Shaping a minibinder against a DUF2703 domain-containing protein

A cysteine sits in a loop just after a tyrosine and a glycine, leaving its backbone within reach of a partner. It belongs to our target, a DUF2703 domain-containing protein, and lies in a site built mostly from loops. Every structure and every effect on binding here is computed, not measured.

Here is the target: MQISFLYFEGCPNSDSALKLLKEVLSEKNIKDDIDIIKIESQEDAYRYKFLGSPSIHINGKDIEKERRDDEPLYGCRVYKTIDGYSGIPSREMILYAINEALIQ

And here is the starting binder: GKKLSGLTFEEIMKEIEEMLDEKLPPLPKKLKEQMLAHMRQLYESGKFTPEEVYDQAEQKVENVLKLIERAKKQ

The two are predicted to dock like this:
């Protein structure tokens, strides 16, 4: 599967989100490389369909299926997790997107 | 949009914080601080006017409100 991690420089949430992504991939025994993409402008956000930092794409699609048509934005991202609002995706969001990609 | 003429950038940042507090549910304090810090960084880059920074904040609020609305329909 094709895996991308998208962020802007100086995002305080990028390191923890990337660590979580690596942990979930390791648990699922997925050895595909992670493409690291630095977003540097609103123009980049449109080009990469970036919904804010950090973002994760699997097979070119944002892991949050319901937000894939949202307006791209060069800014901080908010995730609604079962435990409340967060600056990073939950483990469950990442797992769901990986499992979706595995059944294709 | 909100009328912003005659405001300094610091006054516009205060308006942005008020918009976040008024329109969004309570966010974790650290997440709100990160959002405000990035908006200041946009202005300090020299690439955005104060009005453009405010417009970015409005778009972020709209994106979070869509997230909330979709959660209600599940």
């Amino acid at each position: 599967m094709q895996i991308s991690f998208l962020y802007f420089e100086g995002c305080p949430n990028s390191d923890s989100a990337l660590k979580l992504l690596k942990e979930v991939l390791s648990e699922k025994n997925i050895k595909d490389d992670i493409d690291i993409i630095k977003i540097e402008s609103q123009e980049d956000a449109y080009r990469y369909k970036f919904l804010g930092s950090p973002s994760i794409h699997i097979n070119g699609k944002d892991i949050e299926k319901e937000r894939r048509d949202d307006e791209p934005l060069y800014g901080c991202r908010v995730y609604k997790t079962i435990d409340g609002y967060s600056g990073i995706p939950s483990r469950e969001m990442i797992l769901y997107a990986i499992n979706e990609a595995l059944i294709q | 949009g909100k009328k912003l003429s005659g405001l300094t950038f610091e006054e516009i940042m205060k308006e942005i914080e008020e918009m976040l507090d008024e329109k969004l549910p309570p966010l974790p304090k650290k997440l709100k601080e990160q959002m405000l810090a990035h908006m200041r960084q946009l202005y300090e880059s020299g690439k955005f006017t104060p009005e453009e920074v405010y417009d970015q904040a409005e778009q972020k609020v709209e994106n979070v409100l869509k997230l909330i609305e979709r959660a209600k329909k599940q």

The binder's second and third helices face the site, while an earlier loop lies against the target's Tyr85. Each step makes one change to the parent sequence, meaning the best design so far, and is compared with it.

We begin with His38Tyr, and predicted binding is reduced. In the second helix, the histidine nestles against the target's Phe8, Gly75 and Cys76. The tyrosine variant cannot be placed reliably on the target, so its contacts are unknown. Perhaps the larger ring does not fit this close to the target's backbone. We keep histidine.

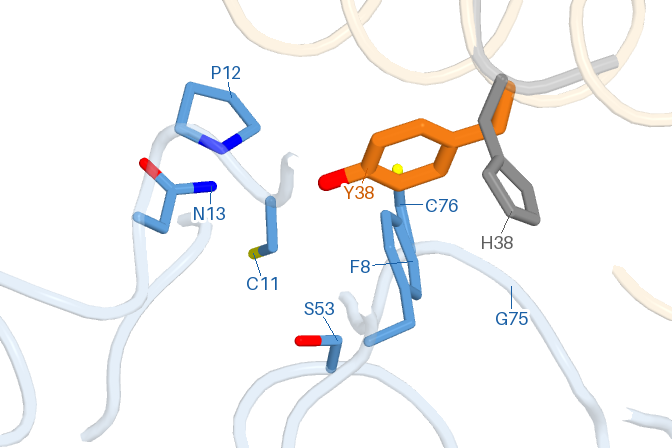
His38Tyr, overlaid on the parent's pose near target Phe8, Gly75 and Cys76, with the old side chain gray, the new one orange and target residues blue. The close-ups each come from a single predicted structure, whose polar contacts are dashed; a bond that most other predictions lack is treated as absent in the text.

Next comes Lys60Asn, which is strongly favored by the calculation. The lysine, in the third helix, rests on the target's Leu73 and hydrogen-bonds to the backbone of Cys76. Asparagine does both and also meets Gly75. Elsewhere, the binder's Met35 reaches Cys76, and its His38 and Gln56 bond to the backbone of Tyr74, although Gln59 lets go of Glu71 and Leu73. A short, neutral amide plausibly lets both helices settle against this loop. This becomes the parent sequence.

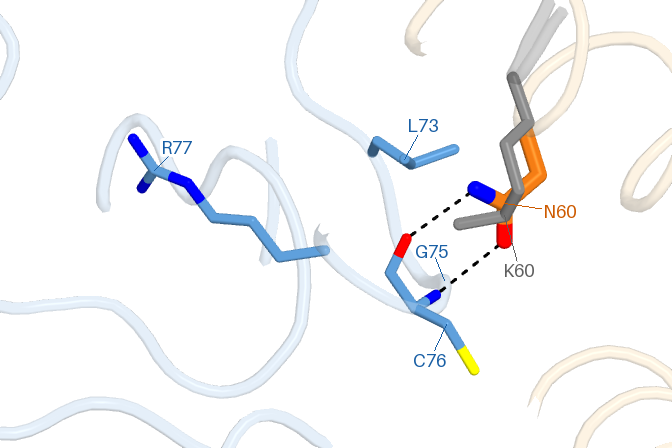
Lys60Asn beside target Leu73, Gly75, Cys76 and Arg77.

Arg70Glu is predicted to impair binding. Near the end of the third helix, the arginine forms a salt bridge with the target's Asp70, lies along Glu66 and bonds to its backbone, despite the like charge of the target's Arg67 nearby. Glutamate holds no lasting contact, as we might expect of an acid facing acids.

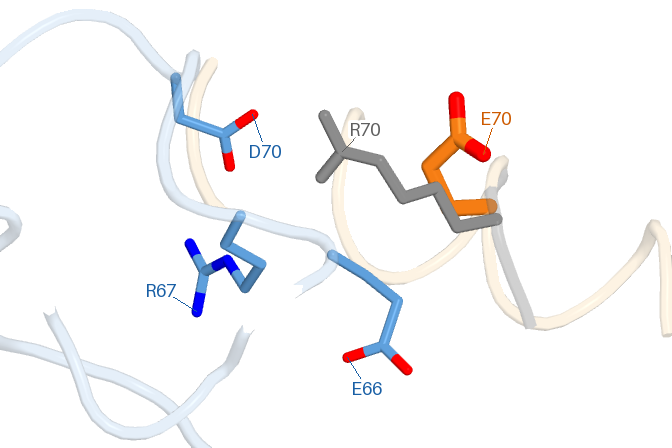
Arg70Glu with target Glu66, Arg67 and Asp70.

With Arg70Ala, predicted binding is much weaker. Alanine gives up the same contacts without adding a negative charge, so losing the arginine's interactions is the likely common cause. The contacts do not tell us why alanine fares worse than glutamate. Arginine stays.

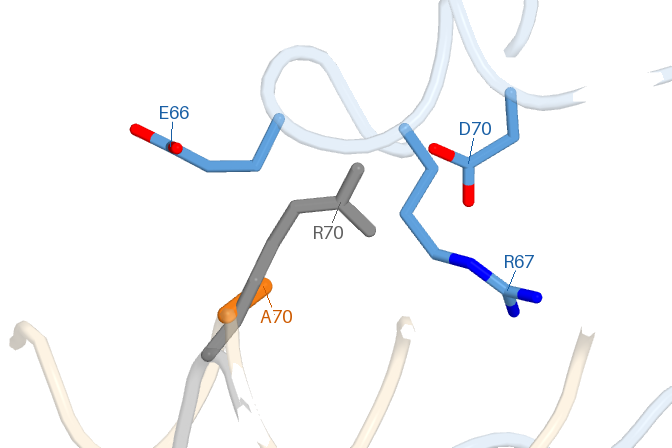
Arg70Ala with target Glu66, Arg67 and Asp70.

One helical turn back, Lys66Tyr is inferior by the score. The lysine only grazes the target's Asp70, whereas tyrosine lies against it, and the binder's Leu31 loses touch with Tyr85. That loss, or the removal of a positive charge near an acid, may outweigh the added contact. Lysine is retained.

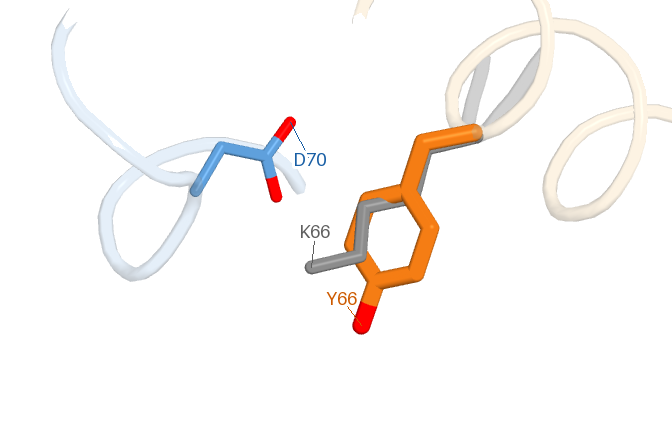
Lys66Tyr next to target Asp70.

In the second helix, Met35Phe is disfavored by the calculation. Methionine fits against the target's Cys76, which phenylalanine only brushes. The third helix also changes partners: Gln56 loses its bond to Tyr74, Asn60 leaves Gly75, and Asn63 bonds to the backbone of Glu71 instead of to the target's Arg67, while Gln59 regains Glu71 and Leu73. Several features that arrived with Asn60 are thus undone, and we discard the change.

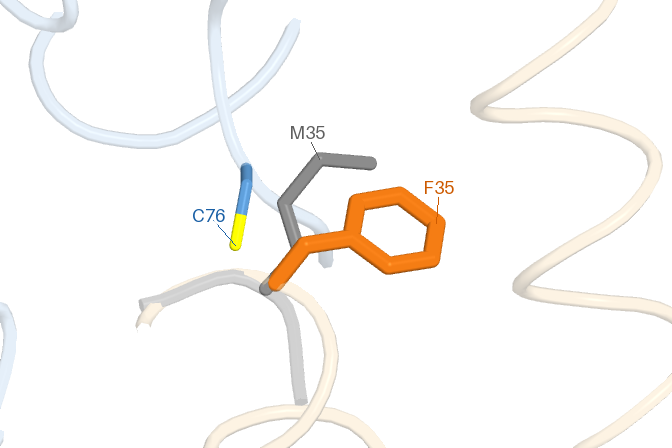
Met35Phe next to target Cys76.

Asp55Gln leaves predicted binding essentially unchanged. Neither side chain at this third-helix position has a persistent partner on the target, so removing the charge probably matters little. The parent sequence stands.

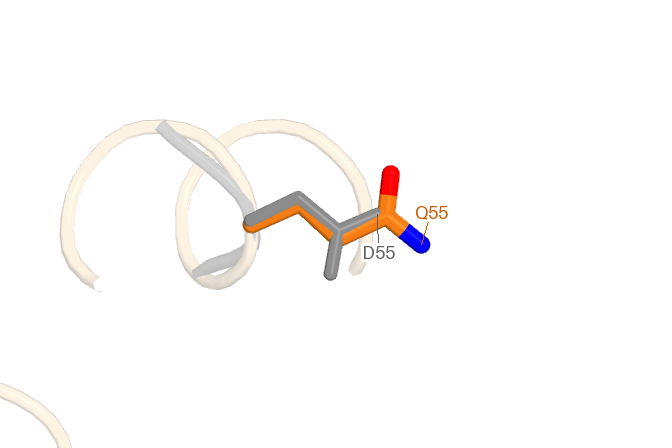
Asp55Gln, with no target residue close enough to be drawn.

Returning to the second helix, Met35Tyr weakens predicted binding. Like phenylalanine, tyrosine hardly reaches the target's Cys76, and the same contacts shift along the third helix. The matching results suggest that a rigid ring cannot follow the surface as flexible methionine does. We stay with methionine.

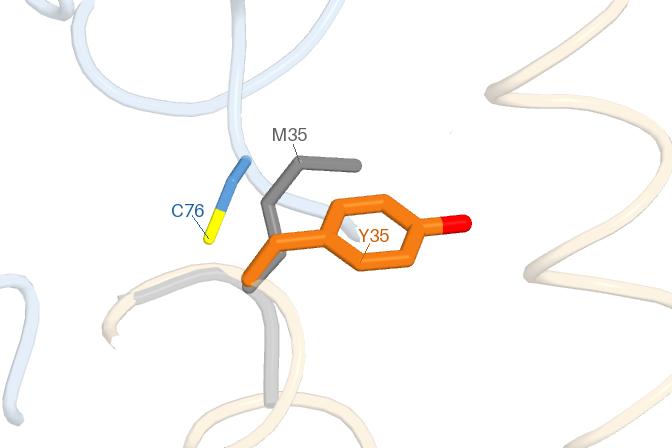
Met35Tyr next to target Cys76.

Now we try Asn63Gln, and predicted binding is improved. The asparagine, in the third helix, touches the target's Leu73 and hydrogen-bonds to its Arg67. Glutamine keeps Leu73 but bonds to the backbone of Leu51 instead. The binder's Gln59 returns to Leu73, while Asn60 slips off Gly75. One extra methylene seems to carry the amide to a more suitable partner. Gln63 joins Asn60 in the parent sequence.

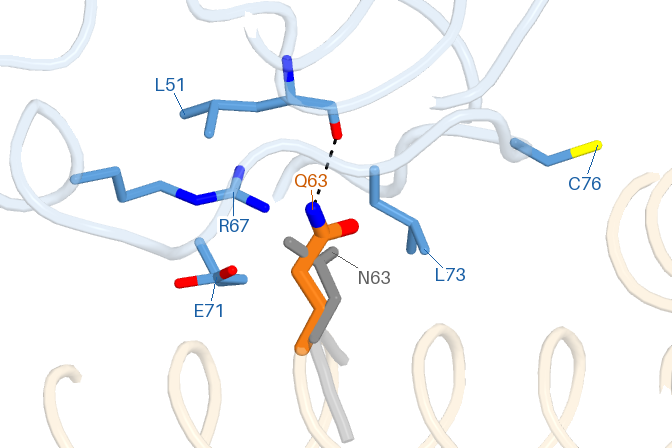
Asn63Gln among target Leu51, Arg67, Glu71, Leu73 and Cys76.

Leu67Ser is predicted to impair binding severely. This third-helix leucine spreads across the target's Arg67, Val78, Tyr79 and Lys80, and serine reaches only Arg67. Even charged residues offer nonpolar surface along their side chains, and a small polar group presumably leaves that patch uncovered. Leucine remains.

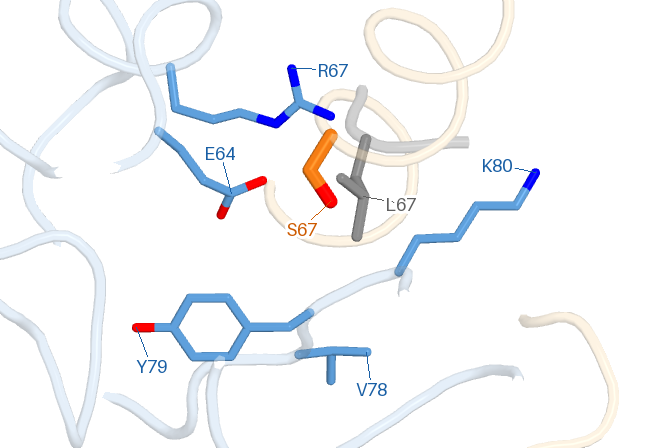
Leu67Ser among target Glu64, Arg67, Val78, Tyr79 and Lys80.

For Gln56Met, predicted binding is about the same. The glutamine, earlier in the third helix, hydrogen-bonds to the backbone of the target's Tyr74, while methionine simply leans on that residue. Either the contacts are of similar worth or neither contributes much. The change is not adopted.

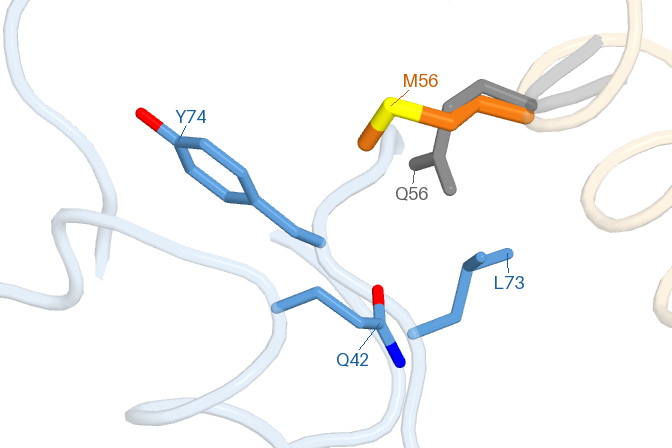
Gln56Met near target Gln42, Leu73 and Tyr74.

Leu42Tyr lowers predicted binding. Both side chains sit against the target's Tyr74 from the second helix, so the contacts do not explain the difference. A bulkier, more polar ring may just fit less well. We keep leucine.

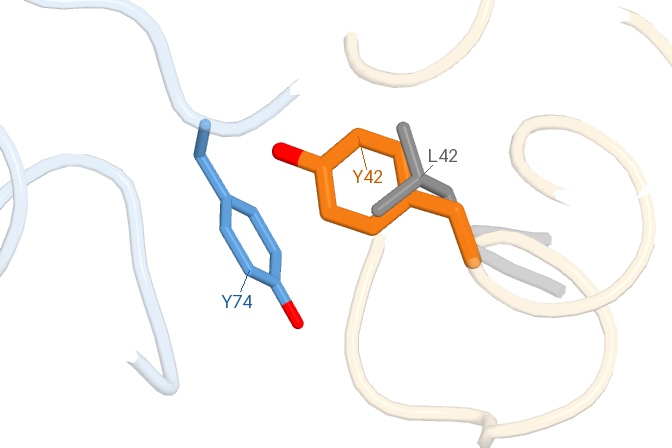
Leu42Tyr against target Tyr74.

At the neighboring position, Gln41Asn is neither favored nor disfavored by the calculation. Glutamine skims the target's Glu9, and the shorter asparagine falls out of reach. So faint a contact apparently costs little to lose, and the parent sequence is left alone.

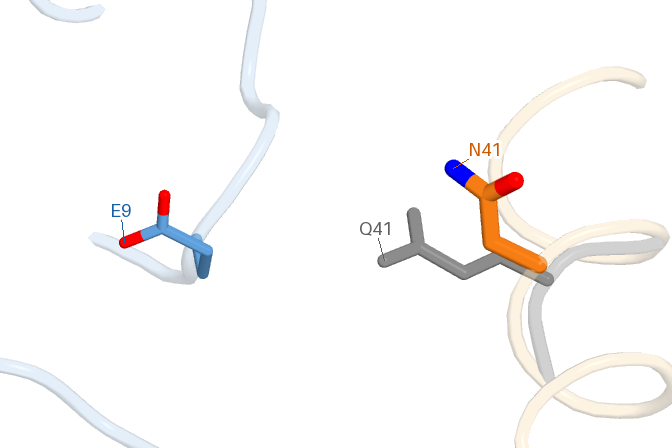
Gln41Asn near target Glu9.

Gln56Ser makes no appreciable difference to predicted binding. Serine gives up the backbone hydrogen bond and scarcely meets the target's Tyr74, and the binder's Gln59 comes away from Leu73. Together with the methionine result, this suggests that the bond is dispensable. Glutamine stays.

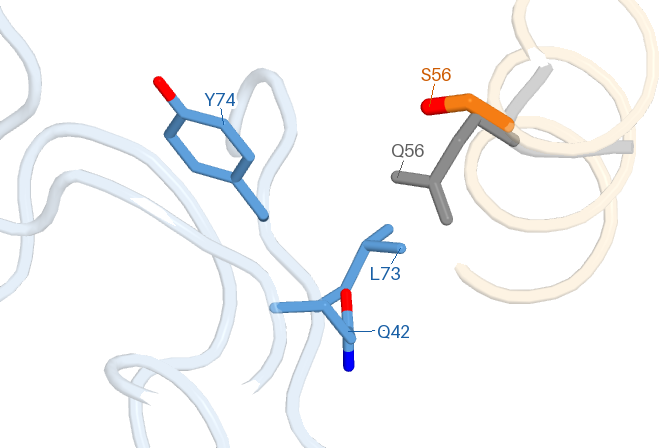
Gln56Ser near target Gln42, Leu73 and Tyr74.

Out in the binder's loop, Pro25Val is superior by the score. Proline lies on the target's Tyr85, yet valine has no stable contact at all. Instead, the binder's Pro26 and Leu67 take up Tyr85 as Pro28 leaves it. Asn60 also recovers Gly75, while Arg70 no longer lies along Glu66. The benefit seems indirect, perhaps because removing a proline frees the loop to sit differently around the tyrosine. Val25 enters the parent sequence.

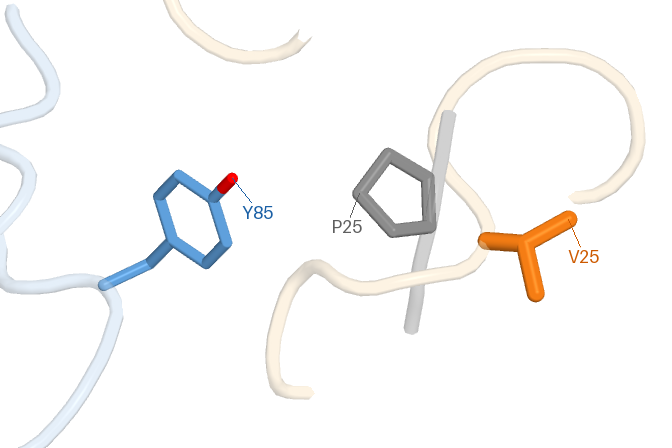
Pro25Val near target Tyr85.

With Gln59Arg, predicted binding holds roughly level. The third-helix glutamine rests on the target's Leu73, whereas arginine only glances off Leu73 and the target's Gln42. The binder's Gln56 picks up a hydrogen bond to that Gln42, which may offset the loss. We leave the change out.

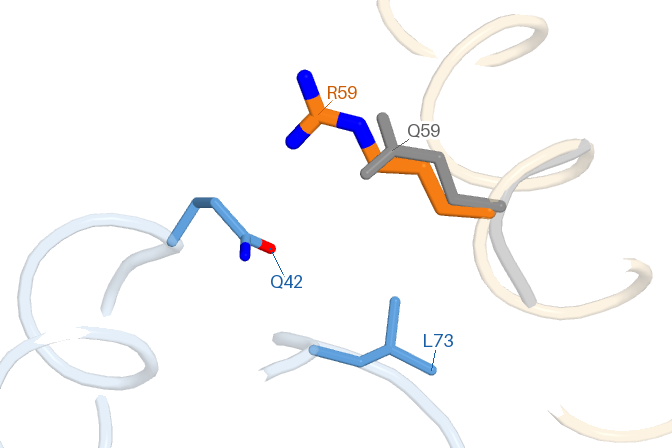
Gln59Arg near target Gln42 and Leu73.

The best design therefore carries Pro25Val, Lys60Asn and Asn63Gln. Its interface is modelled with confidence, and its predicted binding is much stronger than that of the starting binder.

Here is its sequence: GKKLSGLTFEEIMKEIEEMLDEKLVPLPKKLKEQMLAHMRQLYESGKFTPEEVYDQAEQNVEQVLKLIERAKKQ

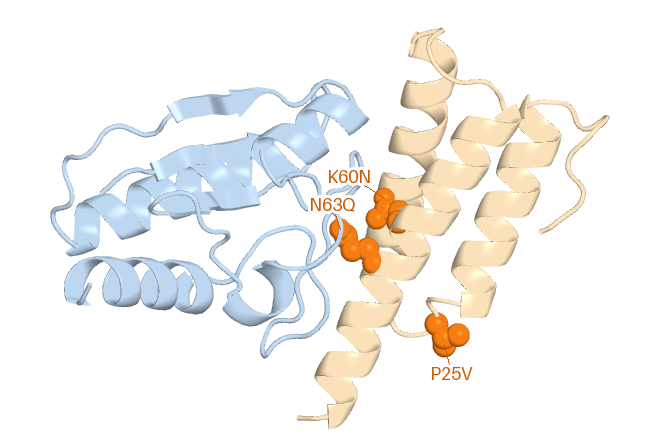
The final complex, with the target pale blue, the binder pale orange and the side chains that differ from the start shown as orange spheres.

So what does this target want? Around its loop from Leu73 to Cys76, the predictions favor modest side chains that fit closely: on the binder, asparagine at 60 bonding to the backbone, histidine at 38, flexible methionine at 35 and leucine at 42. At 63 they prefer glutamine, long enough to reach the backbone of the target's Leu51. Farther along, they favor a sizeable nonpolar residue such as leucine at 67, covering the target's Val78 to Lys80, and arginine at 70, paired with the target's Asp70.

The binder's Leu27, Leu31, Val64 and Ile68 add nonpolar contacts around the target's Val78 and Tyr85, though none is varied here. In the adjoining loop, valine is preferred to proline at 25. Positions 41, 55, 56 and 59 tolerate the changes tried. The predictions advise against tyrosine at 35, 38, 42 or 66, phenylalanine at 35, a small polar residue at 67, and giving up the arginine at 70.